# Minibinder notebook: DUF4367 domain-containing protein from *Ruminococcus bicirculans*

Target, DUF4367 domain-containing protein (possibly one domain of it): MREAVCDFFMNIFSDHTEIIADSEIENSYPHSIDEEYHISSLPNGFKQVDYDKMENSIIITYFKDDDYIFFEQYTKDAYLSNYDNEQSTFESYTDENGQEYLVHNTDHDHTFIWDNGKYIFEICSNLNKRSVLELCESTKIK

Starting binder, a 91-residue minibinder: LTEEFIKAIIEKTNEIVDKIAKGEDLTEEEVQYIKNPEYYVKVAFMEAIKAQGLSEEEAAEKTATVTPIDVAYIEKKVRFVLREKNLRENQ

The structures here are models, and every outcome is a computed change in binding, not one observed in an experiment.

## 1. P37→R

The first variant carried one swap in helix 3 of the binder, P37→R. P37 made no steady contact with the target, so a long, positively charged side chain replaced a compact one away from the modelled interface.

Predicted affinity after P37→R stood below that of the starting design, which remained the working design. R37 could not be placed with confidence, and the contacts did not explain the loss.

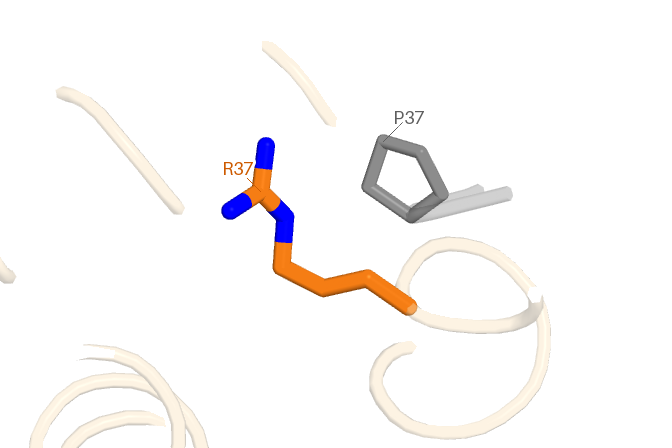
Close-up of P37→R, the variant laid onto the earlier design's pose, with the old side chain gray and the new one orange; no target residue, which would be blue, is close enough to be drawn. The close-ups each come from a single predicted structure, whose polar contacts are dashed; the description keeps to bonds found in a majority of the models.

## 2. A72→R / E84→V

Both swaps sat in helix 4 of the binder. A72 packed against target Y68 and F70. E84 packed against target M54 and N56 and hydrogen-bonded to target S57.

Adding A72→R / E84→V was predicted to make binding weaker, and the working design stayed as it was. R72 kept its two aromatic neighbors and gained a salt bridge to target D109, but V84 kept only M54. Elsewhere, binder I6 lost target F63, I10 lost V49, and F80 lost D52. A likely contributor was valine's nonpolar side chain, which cannot replace glutamate's hydrogen bond, though the pair was not tested apart.

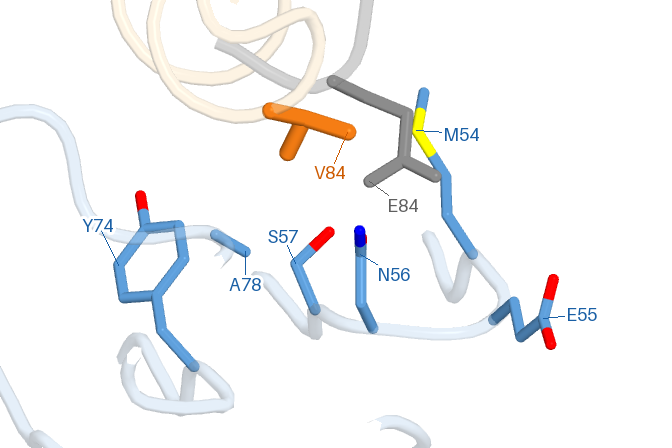
Close-up of E84→V, with target M54, N56 and S57 among the residues drawn.

## 3. A72→E / K76→S

This variant returned to position 72 and added a swap one helical turn further along. A72 still packed on target Y68 and F70. K76 packed on target F70 and C124 and formed salt bridges with target E72 and E122.

Against the working design, A72→E / K76→S was predicted to leave a much poorer binder, and it was set aside. Neither new side chain had a confident position. Both swaps probably worked against the charge of this acidic patch, one by adding a negative group and the other by removing a positive one; their shares could not be separated.

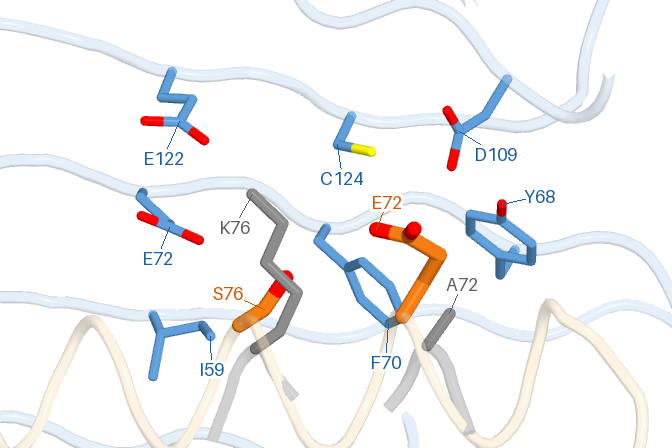
Close-up of K76→S and A72→E, with target Y68, F70, E72, D109 and E122 among the residues drawn.

## 4. A21→P / F80→M

A21, in helix 1 of the binder, only grazed target M54. F80, in helix 4, was far more buried, packing on target D52, M54, S57, I58, I59 and Y74.

The A21→P / F80→M variant's grip on the target was predicted to be looser than before, so the working design did not change. Neither P21 nor M80 was confidently placed. Methionine is nonpolar but lacks phenylalanine's aromatic ring, which may have cost packing; the proline in helix 1 could equally have contributed.

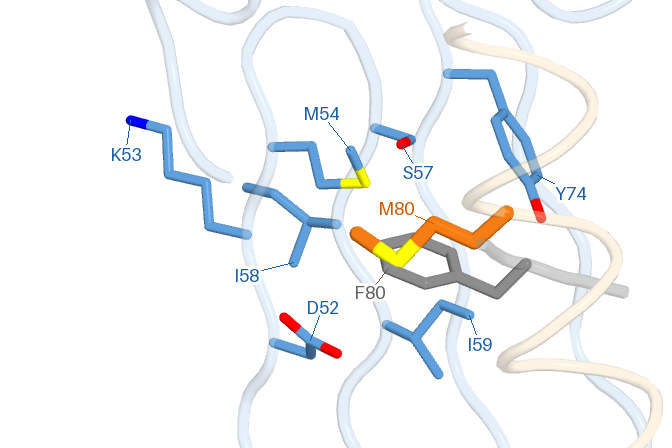
Close-up of F80→M, with target D52, M54, S57, I58, I59 and Y74 among the residues drawn.

## 5. K76→F

Here position 76 was changed alone. K76 packed on target F70 and C124 while its positive charge paired with target E72 and E122.

Predicted affinity after K76→F stood far below that of the working design, which was kept. The model gave F76 no reliable position. Phenylalanine could in principle pack near F70, but it has no charge to offer the two glutamates, which is the likeliest reason for the loss.

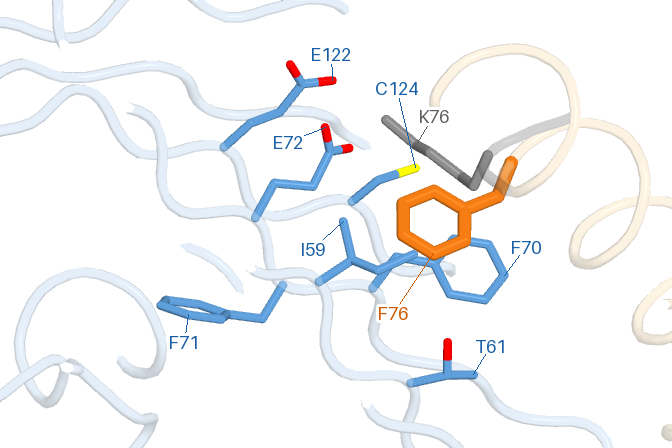
Close-up of K76→F, with target F70, E72, E122 and C124 among the residues drawn.

## 6. F45→M

F45 lay in helix 3 of the binder and had no steady contact with the target. The swap replaced an aromatic side chain with a flexible, nonpolar one.

Adding F45→M was predicted to make binding much tighter, and the variant became the working design. M45 did not touch the target either. The one gain listed was a salt bridge from binder R79 to target E122. That is favorable chemistry, but it does not obviously account for so large a change.

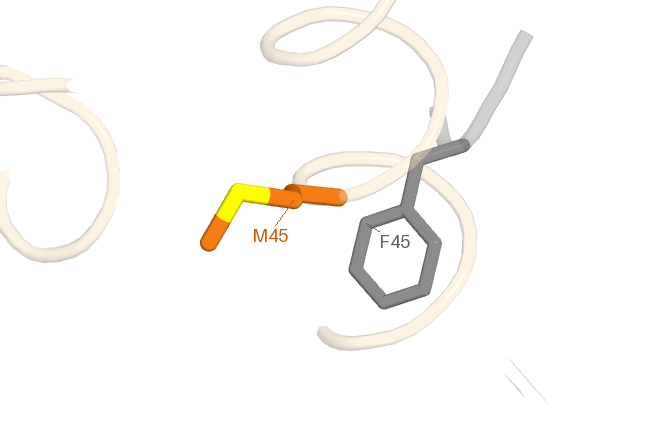
Close-up of F45→M, with no target residue close enough to be drawn.

## 7. R83→S

R83, in helix 4, was among the busiest residues of the binder. It formed salt bridges with target E72, E86 and E122, hydrogen-bonded to target Y74, and packed on Y74 and N82.

Against the working design, R83→S was predicted to leave a much poorer binder, and it was not carried forward. S83 had no dependable position. Serine is short and uncharged, so it probably could not replace arginine's reach or its pairing with the glutamates.

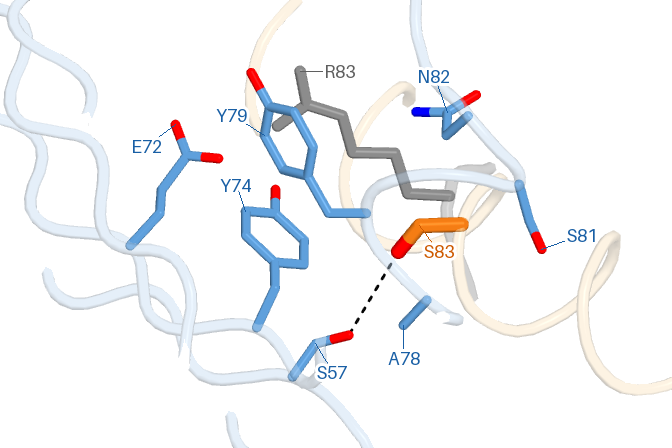
Close-up of R83→S, with target E72, Y74 and N82 among the residues drawn.

## 8. A48→L / A72→K

A48, in helix 3 of the binder, made no steady target contact. A72, in helix 4, packed on target Y68 and F70.

The A48→L / A72→K variant's grip on the target was predicted to be tighter than before, and both swaps entered the working design. L48 remained clear of the target. K72 kept Y68 and F70 and added a salt bridge to target D109. Binder V81 gained packing on M54, while R83 lost its salt bridge to E122. The new charge pair at D109 may have helped, but the share due to L48 is unknown.

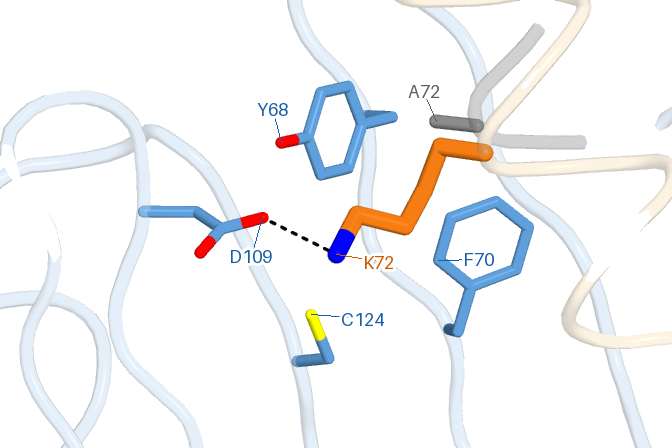
Close-up of A72→K, with target Y68, F70 and D109 among the residues drawn.

## 9. P37→R

The helix 3 swap was tried again, now in a binder carrying M45, L48 and K72. P37 still had no steady contact with the target.

Predicted affinity after P37→R stood far below that of the working design, which was retained. R37 again lacked a confident position, and the contacts gave no reason for the drop.

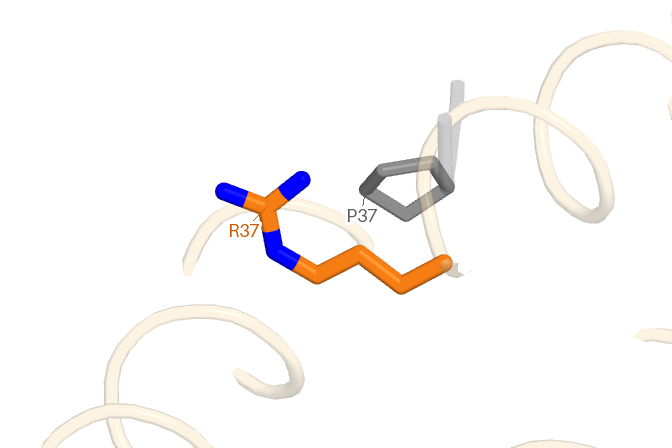
Close-up of P37→R in the later design, with no target residue close enough to be drawn.

## 10. I10→K / L87→V

I10, in helix 1 of the binder, packed on target V49 and D50. L87, near the end of helix 4, packed on target N56, D77 and A78.

Adding I10→K / L87→V was predicted to make binding much weaker, and the working design stood. K10 made no steady contact, and V87 kept only A78. Binder I6 lost F63, N14 lost its hydrogen bond to D50, and V81 lost M54, although R83 regained its salt bridge to E122. Putting a charged side chain where isoleucine had packed on V49 probably hurt, but V87 was changed too.

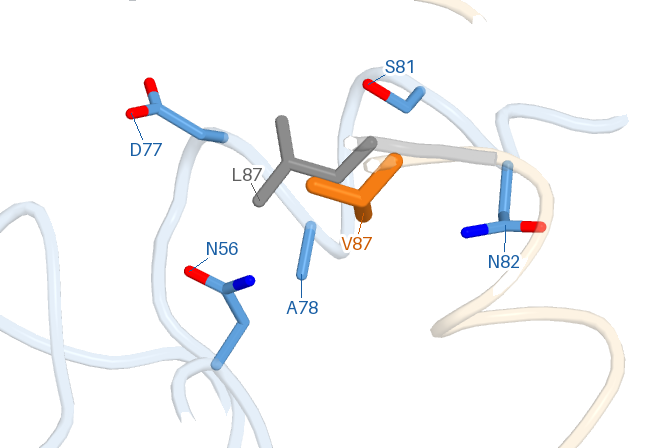
Close-up of L87→V, with target N56, D77 and A78 among the residues drawn.

## 11. K76→R / L87→A

K76 held target F70, C124, E72 and E122 as before. L87 packed on target N56, D77 and A78.

Against the working design, K76→R / L87→A was predicted to leave a better binder, and both swaps were kept. R76 preserved all of the lysine's packing and salt bridges, consistent with the site needing a long, positive side chain. A87 touched only A78. Nearby, R83 regained its salt bridge to E122 and made a hydrogen bond from its backbone to N82, while losing packing on Y79. The side chain of binder E84 gained a hydrogen bond to the backbone of target E55. The gain could not be assigned to either swap.

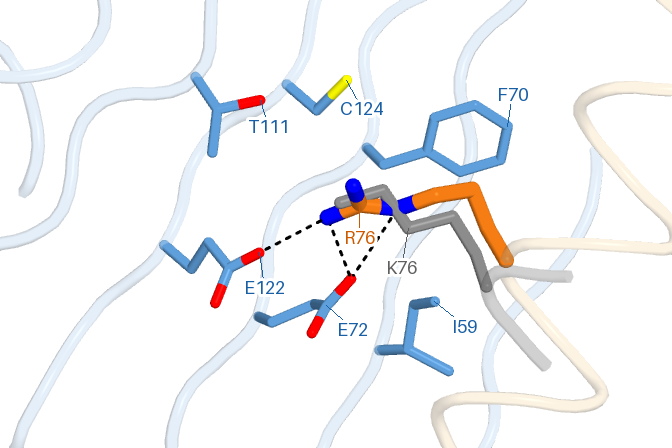
Close-up of K76→R, with target F70, E72, E122 and C124 among the residues drawn.

## 12. P37→R

The same helix 3 swap was made in the updated binder, where P37 still had no steady target contact.

The P37→R variant's grip on the target was predicted to be much looser than before, so P37 stayed. R37 made no steady contact of its own. The losses lay in helix 1: I6 let go of target F63, I10 of V49, and N14 of its hydrogen bond to D50. The swap seemed to act indirectly, by a route the contacts do not show.

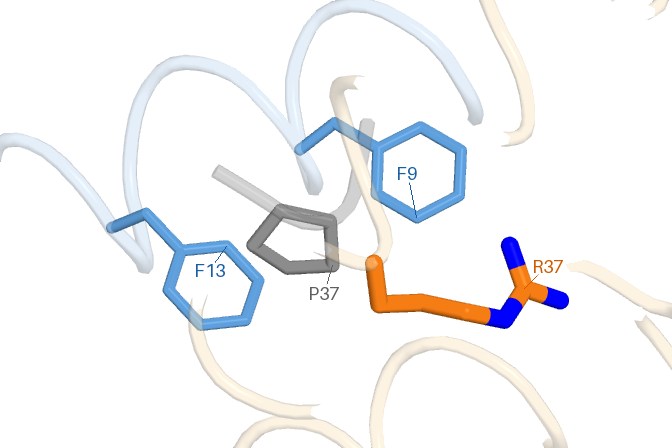
Close-up of P37→R, the old binder laid onto the new pose, with target F9 and F13 drawn.

## 13. K77→M

K77, in helix 4 of the binder, formed salt bridges with target D50 and D52 and packed on target I59.

Predicted affinity after K77→M stood far below that of the working design, which was unchanged. M77 had no confident position. Methionine can pack against isoleucine but carries no charge, so the loss of pairing with the two aspartates is the probable cause.

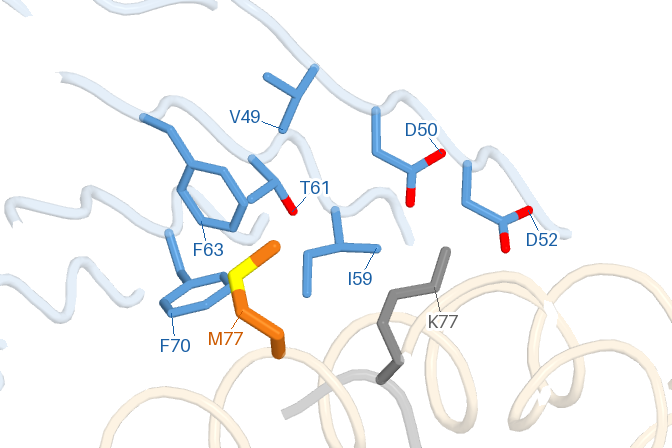
Close-up of K77→M, the variant laid onto the earlier design's pose, with target D50, D52 and I59 among the residues drawn.

## 14. P37→R / A87→V

This variant joined the helix 3 swap to a slightly larger nonpolar side chain at position 87. P37 touched nothing on the target steadily; A87 packed on target A78.

Adding P37→R / A87→V was predicted to make binding much weaker, and neither swap was kept. Neither new residue was placed confidently. Since P37→R alone had brought a similarly large loss in this same design, the effect of V87 could not be read.

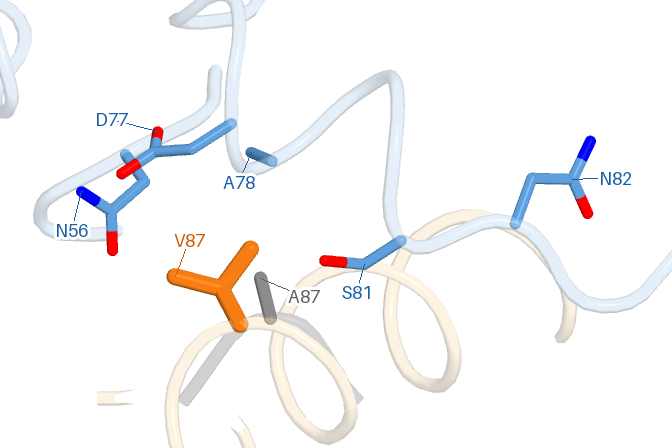
Close-up of A87→V, with target N56, D77 and A78 among the residues drawn.

## 15. D70→V / K72→P

Both positions lay in the early part of helix 4. D70 made no steady contact with the target. K72 packed on target Y68 and F70 and held the salt bridge to D109.

Against the working design, D70→V / K72→P was predicted to leave a better binder, and it became the new working design. V70 still made no steady contact. P72 kept Y68 and F70 but gave up D109. Binder R76 gained a hydrogen bond to target T111, while I69 lost packing on Y68. Packing at 72 may matter more than the D109 salt bridge, though V70 could also have contributed.

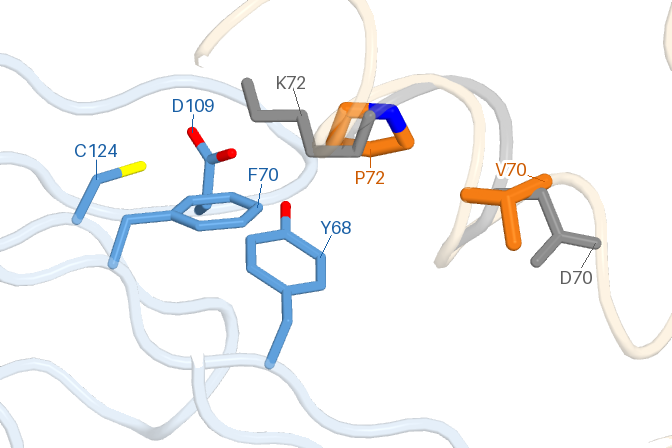
Close-up of K72→P and D70→V, with target Y68, F70 and D109 among the residues drawn.

## 16. I10→L / Y73→E

I10 packed on target V49 and D50. Y73, in helix 4 of the binder, hydrogen-bonded to target D50 and packed on D50, T61, F63 and F70.

The I10→L / Y73→E variant's grip on the target was predicted to be much looser than before, and it was dropped. Neither L10 nor E73 had a confident position. Glutamate replaces an aromatic ring with a negative charge near D50, a likely source of trouble, but the milder change at position 10 was not isolated.

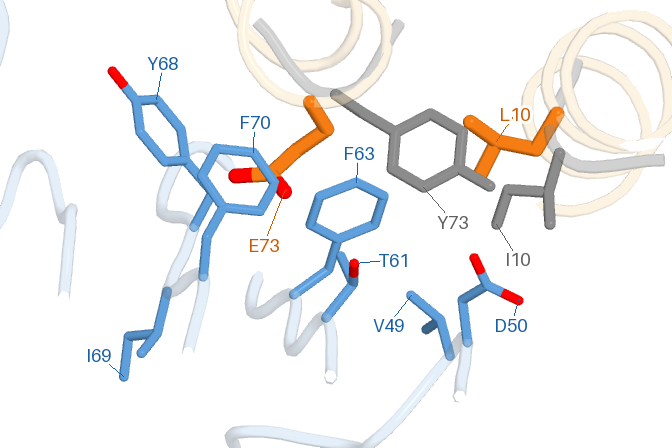
Close-up of Y73→E and I10→L, the variant laid onto the earlier design's pose, with target V49, D50, T61, F63 and F70 among the residues drawn.

## 17. I6→V / I10→M

Both swaps were in helix 1 of the binder and kept the side chains nonpolar. I6 packed on target F63, and I10 on target V49 and D50.

Predicted affinity after I6→V / I10→M stood about level with that of the working design, which was kept without them. V6 made only slight contact with F63, while M10 held V49 and D50. Binder N14 lost its hydrogen bond to D50, and binder D18 no longer sat close to the like-charged D52. Keeping both side chains nonpolar may explain why so little changed overall.

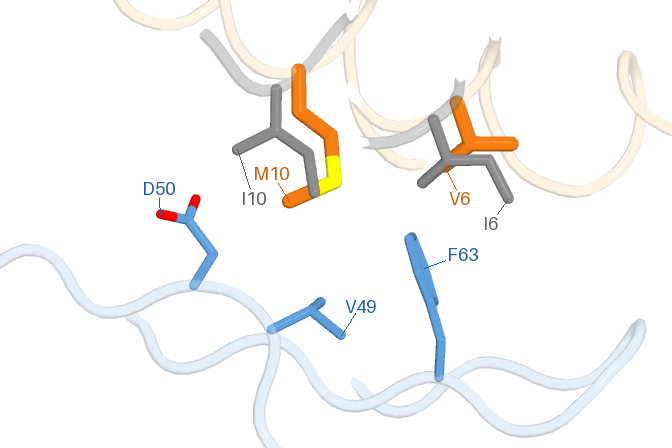
Close-up of I10→M and I6→V, with target V49, D50 and F63 drawn.

## The best design

The D70→V / K72→P variant was the best overall, predicted to bind far better than the starting design. It differed from the start by F45→M, A48→L, D70→V, A72→P, K76→R and L87→A.

Best binder: LTEEFIKAIIEKTNEIVDKIAKGEDLTEEEVQYIKNPEYYVKVAMMELIKAQGLSEEEAAEKTATVTPIVVPYIERKVRFVLREKNARENQ

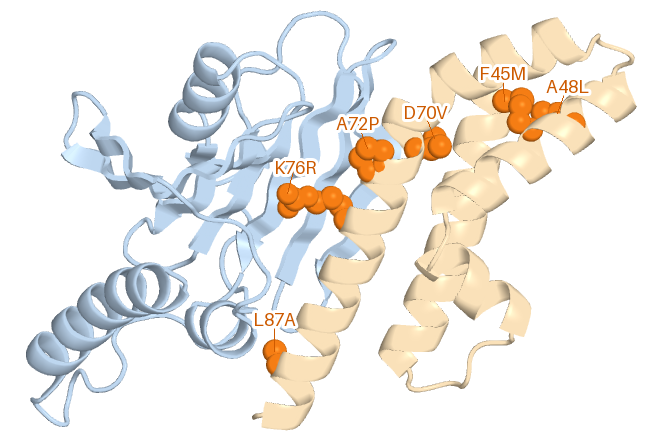
The whole complex, with the target pale blue, the binder pale orange, and the side chains that differ from the start shown as orange spheres.

## What this target wants from a binder

The predictions favor a helix 4 that pairs positive charge with the target's acids and packs nonpolar or aromatic side chains between them. Position 76 wants a long, positive residue facing target E72 and E122: lysine and arginine both served, while phenylalanine alone brought a large predicted loss. R83 and K77 are best left alone, since the single swaps to serine and methionine each cost a great deal.

Y73 and F80 supply aromatic packing, Y73 around target F63 and F70, F80 around M54, I58 and I59. Their replacements did poorly, but always alongside a second swap. Position 72 needs to pack on target Y68 and F70; alanine, lysine and proline all appeared in working designs, and a salt bridge to D109 looks optional. Glutamate there is best avoided, though it was tested only together with K76→S.

In helix 1, positions 6 and 10 favor nonpolar side chains against target F63 and V49. Isoleucine is the safe choice, valine and methionine together looked neutral, and lysine at 10 is doubtful. E84 is worth keeping for its hydrogen bonds, and a small alanine is acceptable at 87.

Residues away from the target matter too. P37→R was predicted to hurt in every design that carried it, while F45→M alone gave a large predicted gain; the contacts explain neither. The predictions favor keeping P37 and testing such positions singly.